Student: The target is a pentatricopeptide repeat-containing protein from Mesangiospermae.

Target sequence: MDRATMLFEEMPKRDLISYCSMIQGLSIHGRGAQAVGLFARMLNEEVAPDDVAFTVILTACSHAGLVKEGCHYFDAMINDYSIVPSPDHYACMVDVLGRSGKLKAAYELIKSMPVEPHTGAWGALLGACNLHGDIELGKEIADRLFELEPLNAGNYVALSNIYAAADRWVDVSSVRSKMSERGVRKVLGCSRI

Starting binder: MKIKFKSEEQKKRFKRRLKKNRKKKKKIFNRAIARGEDEEEIRIKLLIKQNLFLKELLKEMKQ

Folding the sequences together gives this model.
């Protein structure tokens, strides 16, 4: 990280790709405030962001719990850059809201999307339900994902984890039985969702 | 996704609608802040409102 920062600052001119790479690097190393600051610097230097740049900054906001900043940049994407949010952008924004416990707002965002949500948006919300222990919403989302992605083990694991955290062991067994009946194999490294 | 406009007239109308809606949202935001409402909650509420506005605007452009 520090070597990448040094190389970045020593560049004679920084472009969109170099900014996005550095912002992403800051984000995955837990330096979300720095990532947002760097994105703002990019805009002040009049380096125009694209679809990918907004995915990068929204992801950084999600990892850092920066809800206000995520909302701001999502709005700027539409109003300042005339970029219609993609299903991936909505999934990122759902993750921003969901990680911060704004589950009802995340649900309303998906329901109001002008484009068909892909399973990533629902998956992000299911993960948030697991994180925050929302059993009722979690079950609703999982049942929808079982129909959309019947062979995706991650959805079954997420619902099982929600029930396990609530000591609902009969329901855990029910989910595992459904997974087995459908021939779904657990994906290595997927236990956390 | 960059928007593909049918004409320069459509592009101008789209941007004008966005600018007008942005001004409306800014007034709502400023009044809510003046009332002491939580900034994060206001921004989330306006996010949903923007999304619904965009949905309607995109429908109009397909006609």
């Amino acid at each position: 990280m520090d070597r990448a920062t040094m190389l970045f600052e020593e560049m004679p001119k920084r472009d969109l790709i170099s900014y996005c790479s550095m912002i992403q690097g800051l984000s995955i190393h837990g330096r979300g405030a720095q990532a947002v600051g760097l994105f703002a610097r990019m805009l002040n230097e009049e380096v125009a962001p694209d679809d990918v740049a907004f995915t990068v900054i929204l992801t950084a906001c999600s990892h850092a719990g920066l809800v206000k900043e995520g909302c701001h940049y999502f709005d700027a994407m539409i109003n300042d850059y005339s970029i219609v949010p993609s299903p991936d952008h909505y999934a990122c924004m759902v993750d921003v809201l969901g990680r911060s416990g704004k589950l009802k707002a995340a649900y309303e965002l998906i329901k109001s999307m002008p484009v068909e949500p892909h399973t990533g948006a629902w998956g992000a919300l299911l993960g948030a339900c697991n994180l925050h222990g929302d059993i009722e919403l979690g079950k609703e989302i999982a049942d929808r994902l079982f129909e959309l992605e019947p062979l995706n083990a991650g959805n079954y694991v997420a619902l099982s984890n929600i029930y396990a955290a609530a000591d609902r062991w009969v329901d855990v067994s029910s989910v595992r039985s459904k997974m087995s009946e459908r021939g779904v194999r657990k994906v290595l490294g997927c236990s956390r969702i | 996704m960059k928007i593909k406009f049918k004409s320069e007239e459509q592009k101008k109308r789209f941007k004008r609608r966005l600018k007008k809606n942005r001004k409306k949202k800014k007034k709502i935001f400023n009044r809510a802040i003046a009332r002491g409402e939580d900034e994060e909650e206001i921004r989330i509420k306006l996010l949903i409102k923007q999304n619904l506005f965009l949905k309607e605007l995109l429908k109009e452009m397909k006609q």

Tutor: Every structure and effect on binding here comes from computational prediction, not measurement.

Student: What happens with Lys15 to Gly, Leu18 to Gln and Glu40 to Ile in the binder?

Tutor: That ranks worse than the start, which remains our baseline. Ile40, in the second helix, still touches target Val67 but loses glutamate's contact with Lys68 and salt bridge to Lys102. In the first helix, Gly15 gives up little, and Gln18 adds hydrogen bonds to target Ile78 and Asn79. The lost charge pair and a helix-loosening glycine may outweigh those bonds.

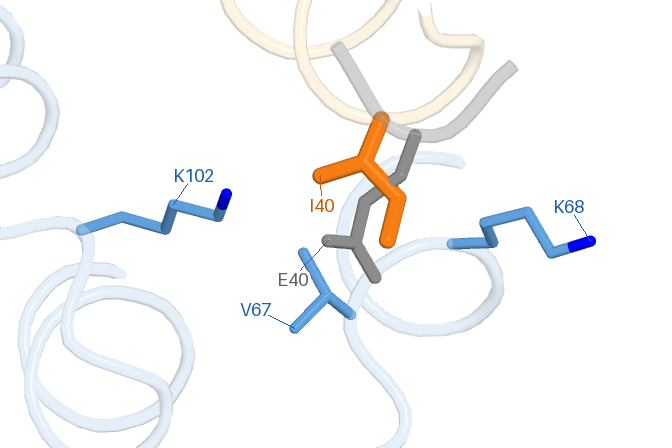
Glu40 to Ile, with the old side chain gray, the new one orange, and target Val67, Lys68 and Lys102 blue. Only one of the repeated predictions is pictured each time, with dashes for its possible hydrogen bonds; the text follows the consensus of the predictions, so the two can differ.

Student: How about Arg22 to Thr with Ile44 to Asn?

Tutor: The pair is expected to hurt. Ile44 lies against target Val67, Leu97 and Lys102, whereas polar Asn44 meets only Ala105. Thr22 hydrogen-bonds to target Asn79 but cannot replace the salt bridge to Asp80. Either loss could matter.

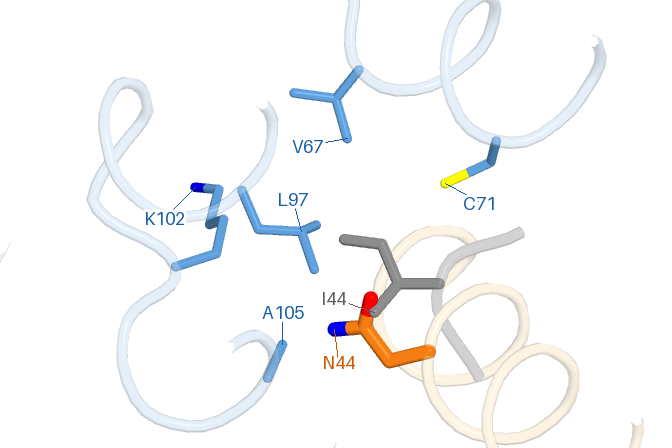
Ile44 to Asn, near target Val67, Leu97, Lys102 and Ala105.

Student: And Glu8 to Lys with Ile44 to Val?

Tutor: This step is predicted to be neutral, so the baseline stays. Position 8 has no stable contact either way. Val44 lets go of target Val67 but keeps Leu97 and Lys102, suggesting that a smaller branched hydrophobic residue still fits.

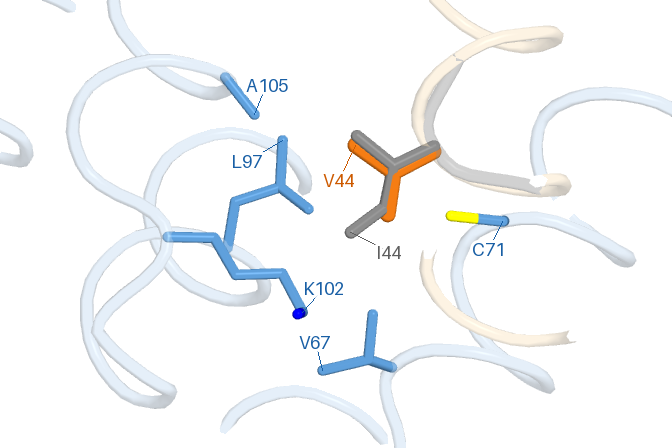
Ile44 to Val, beside target Val67, Leu97 and Lys102.

Student: What do Glu39 to Trp and Ile44 to Glu do?

Tutor: They are predicted to be deleterious. Like asparagine, Glu44 trades isoleucine's three target partners for Ala105, probably because a charge suits that greasy patch poorly. Trp39 also loses the contact Glu39 makes with target Lys68.

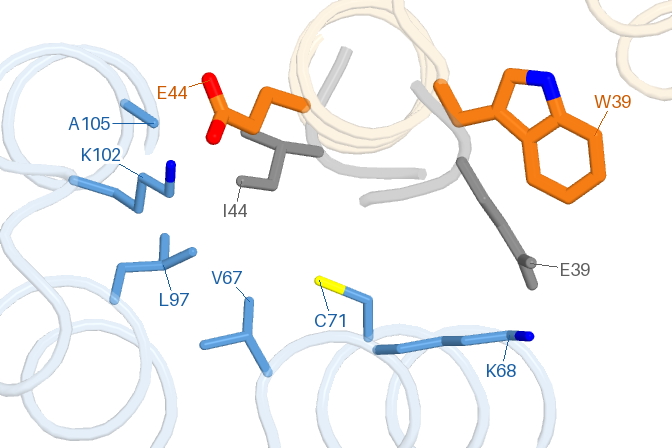
Ile44 to Glu and Glu39 to Trp, with target Lys68, Leu97 and Ala105.

Student: What about Leu18 to Thr, Leu52 to Tyr and Leu54 to Ile?

Tutor: Together they are predicted to be harmless, but aren't kept. Tyr52 stays on target Ser112 and adds a hydrogen bond to Glu108, while Ile54 holds target Ile78 but loses Pro85. Position 18 remains marginal. The gains and losses may cancel.

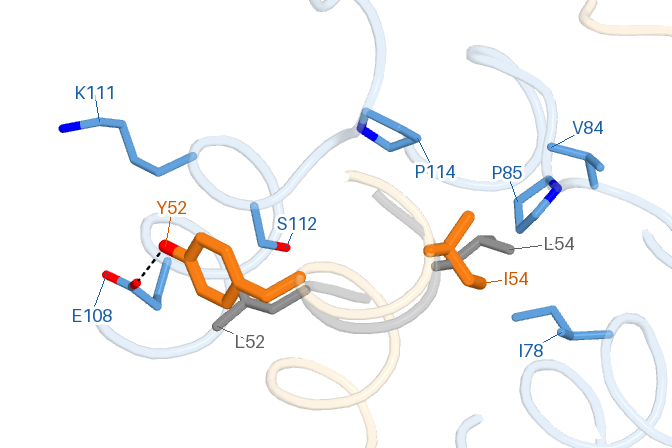
Leu54 to Ile and Leu52 to Tyr, with target Ile78, Pro85, Glu108 and Ser112.

Student: And Ile3 to Gln, Glu40 to Met and Ile44 to Trp?

Tutor: That design ranks far worse. Trp44 rests on target Ala105 and Glu108, perhaps too bulky for isoleucine's site. Met40 forfeits the salt bridge to target Lys102, and Gln3, in the binder's opening loop, only grazes target Val84, where isoleucine sits snugly. All three may contribute.

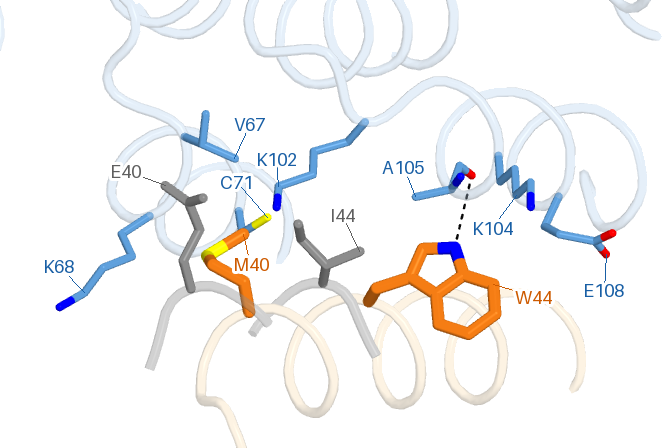
Ile44 to Trp and Glu40 to Met, with target Val67, Lys102, Ala105 and Glu108.

Student: How do Leu18 to Ala, Glu39 to Asp and Arg43 to Phe fare?

Tutor: They are predicted to be harmful. Local contacts don't explain it well: Asp39 gains a salt bridge to target Lys68, Phe43 retains target Lys68 and Cys71, and Ala18 sheds only faint contacts. Farther along, however, binder Ile48 and Leu52 lose their packing.

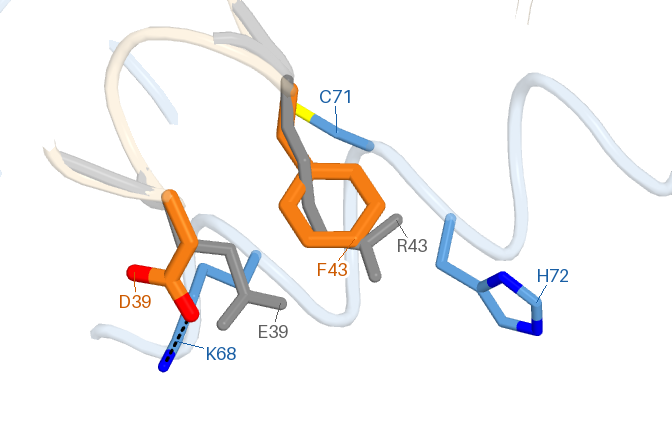
Arg43 to Phe and Glu39 to Asp, beside target Lys68 and Cys71.

Student: What if Leu18 to Ala comes with Leu47 to Pro?

Tutor: It ranks worse than the baseline. Leu47 nestles among target Phe74, Met93 and Leu109, while Pro47 reaches just Cys71 and Phe74. Proline may also distort the helix, consistent with binder Glu40 and Arg43 losing contacts.

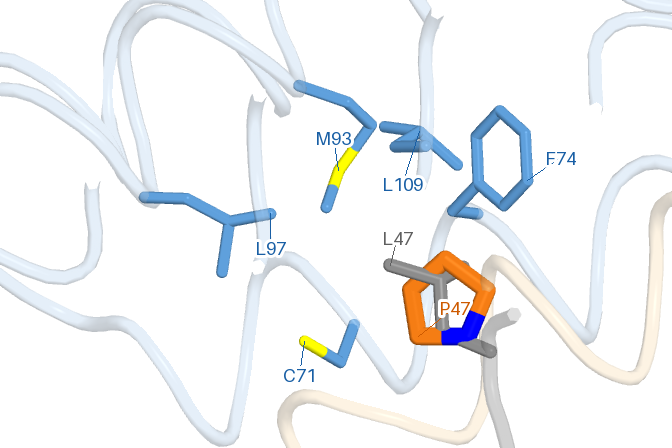
Leu47 to Pro, with target Cys71, Phe74, Met93 and Leu109.

Student: And Leu18 to Ala with Leu47 to Phe?

Tutor: This is also expected to hurt. Phe47 keeps leucine's partners and adds target Cys71, but binder Glu40, Arg43 and Asn51 each lose some packing. The ring may displace its neighbors, or the cost may lie with Ala18, which all three of these steps share.

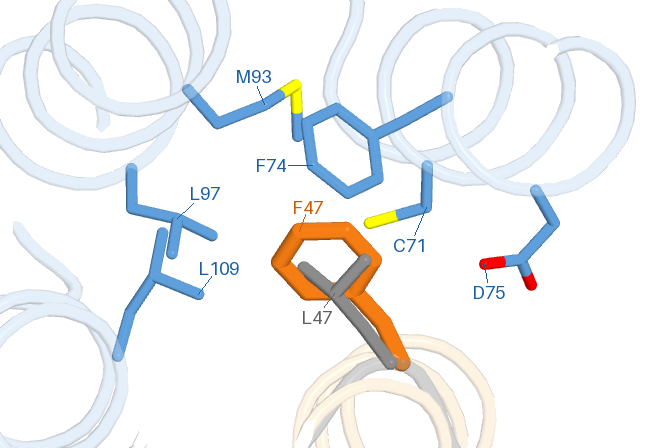
Leu47 to Phe, among target Cys71, Phe74, Met93 and Leu109.

Student: What about Phe14 to Asn, Arg22 to Asn and Lys25 to Asn?

Tutor: The combination ranks worse. Arg22 and Lys25 pair with target Asp80 and Asp75, respectively. Asparagine removes both salt bridges, and a hydrogen bond from Asn22 to target Asn79 apparently doesn't compensate. Position 14 has no lasting contact before or after.

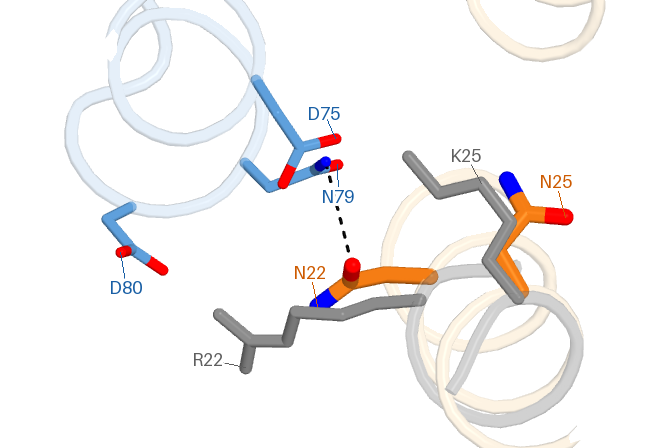
Arg22 to Asn and Lys25 to Asn, facing target Asp75, Asn79 and Asp80.

Student: What comes of Lys25 to Arg and Gln50 to Phe?

Tutor: This step is predicted to be beneficial and becomes the baseline. Arg25 preserves the salt bridge to target Asp75, which binder Arg22 now joins. Phe50 lies on target Ile78 as glutamine does, and its ring plausibly suits that hydrophobic side chain better. The credit can't be divided between the two changes.

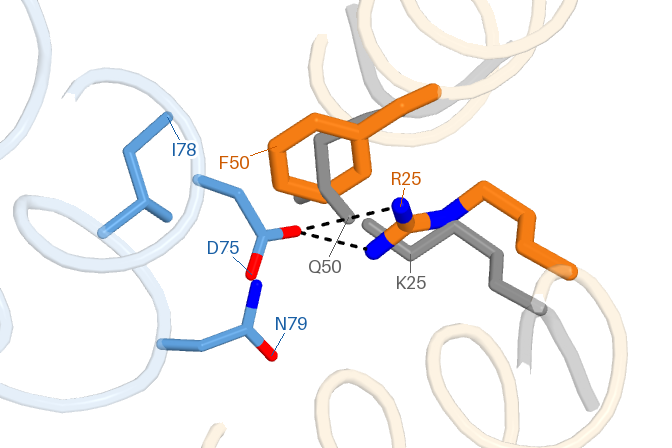
Gln50 to Phe and Lys25 to Arg, with target Asp75 and Ile78.

Student: From there, what do Asn51 to Glu and Leu52 to Lys do?

Tutor: They are expected to hurt badly. Asn51 hydrogen-bonds to target Tyr90 and to both the side chain and backbone of Ser112. Glu51 keeps only the Tyr90 bond and puts a charge against target Phe74 and Leu109, which is probably costly. Lys52 maintains leucine's contact with target Ser112.

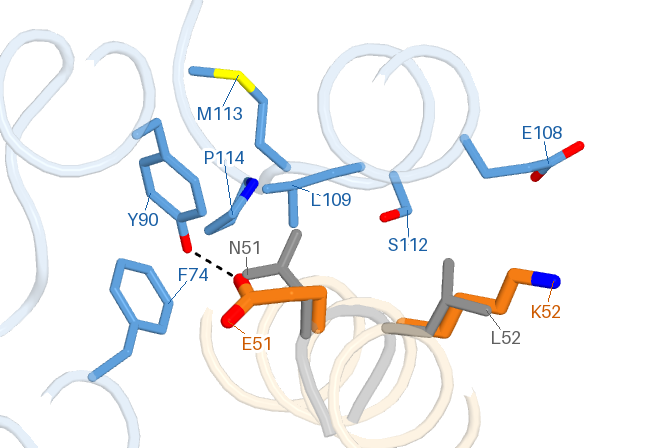
Asn51 to Glu and Leu52 to Lys, with target Phe74, Tyr90, Leu109 and Ser112.

Student: And Glu40 to Asp with Arg43 to Glu?

Tutor: The design ranks about level, leaving the baseline in place. Shorter Asp40 loses the salt bridge to target Lys102, while Glu43 removes a positive charge next to target Lys68 but hardly touches it. Less repulsion may offset the lost attraction.

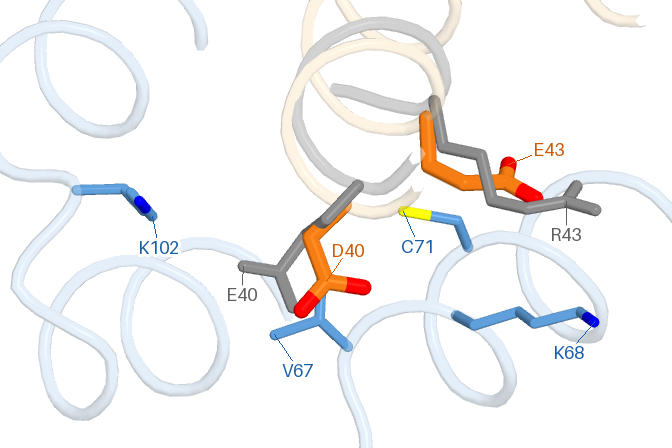
Glu40 to Asp and Arg43 to Glu, near target Val67, Lys68 and Lys102.

Student: How about Leu18 to Ser, Arg43 to Lys and Leu52 to Phe?

Tutor: These are predicted to be deleterious. Lys43 stays on target Lys68, and Phe52 adds target Lys111. But Ser18 gives up the packing that Leu18 has on target Ile78 and Asn79 in this baseline, and binder Asn51 loses its hydrogen bonds to target Ser112. Those losses may dominate.

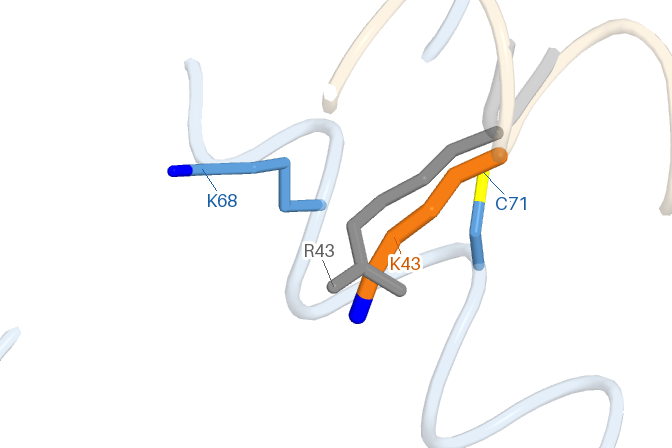
Arg43 to Lys, beside target Lys68 and Cys71.

Student: What happens with Met1 to Arg, Ile3 to Tyr and Leu54 to Val?

Tutor: The result ranks far worse. Tyr3 still touches target Val84, but Arg1 loses Met1's backbone hydrogen bond to it. Smaller Val54 leaves target Ile78 and Pro85 for Pro114. Both losses likely loosen the hold around the same target loop.

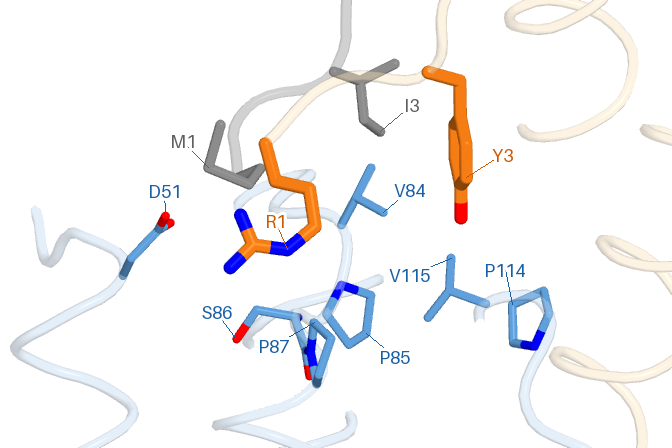
Met1 to Arg and Ile3 to Tyr, near target Val84 and Pro85.

Student: And Lys2 to Arg, Leu47 to Phe and Leu54 to Tyr?

Tutor: This set is expected to help, and it is kept. Lys2 only brushes target Ser82, whereas Arg2 hydrogen-bonds to the backbone of target Tyr81. Phe47 and Tyr54 keep the leucines' partners, perhaps filling the space more fully. Binder Lys55 gains contacts with target Lys111, Ser112 and Met113, though Asn51 loses target Tyr90. Since Phe47 also appears in a step that ranks worse, its own effect is uncertain.

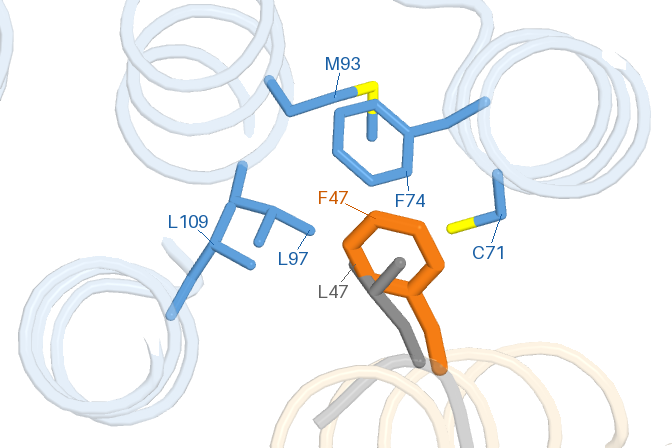
Leu47 to Phe, against target Cys71, Phe74, Met93 and Leu109.

Student: Which design is best overall?

Tutor: That one, carrying Lys2 to Arg, Lys25 to Arg, Leu47 to Phe, Gln50 to Phe and Leu54 to Tyr. It ranks far better than the start, and its interface is predicted with confidence.

Final binder: MRIKFKSEEQKKRFKRRLKKNRKKRKKIFNRAIARGEDEEEIRIKLFIKFNLFYKELLKEMKQ

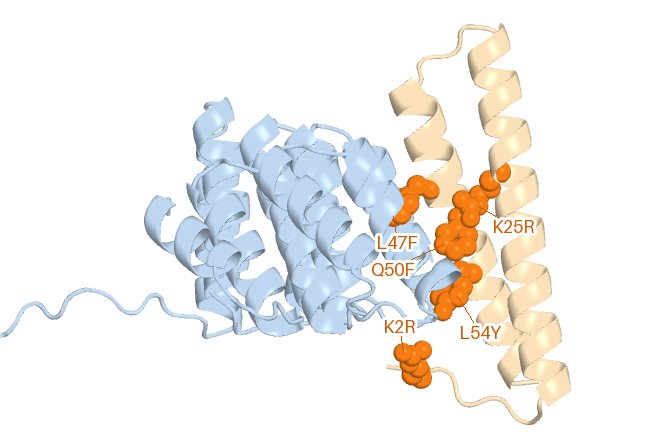
The final complex, with the target pale blue, the binder pale orange and side chains that differ from the start as orange spheres.

Student: So what does this target want from a binder?

Tutor: The predictions favor a hydrophobic face on the second helix. That means compact Ile or Val at 44 against target Leu97, Leu or Phe at 47 against target Phe74, Met93 and Leu109, and aromatic rings at 50 and 54 around target Ile78 and Pro85. Beside that face, they favor positive residues at 22 and 25 for target Asp75 and Asp80, Glu40 for target Lys102, uncharged Asn at 51, and an opening loop whose backbone pairs with target Val84.

Designs rank worse with polar or very bulky residues at 44, proline at 47, glutamate at 51, valine at 54, or alanine or serine at 18. Each of these comes with other changes, so treat them as inferred warnings.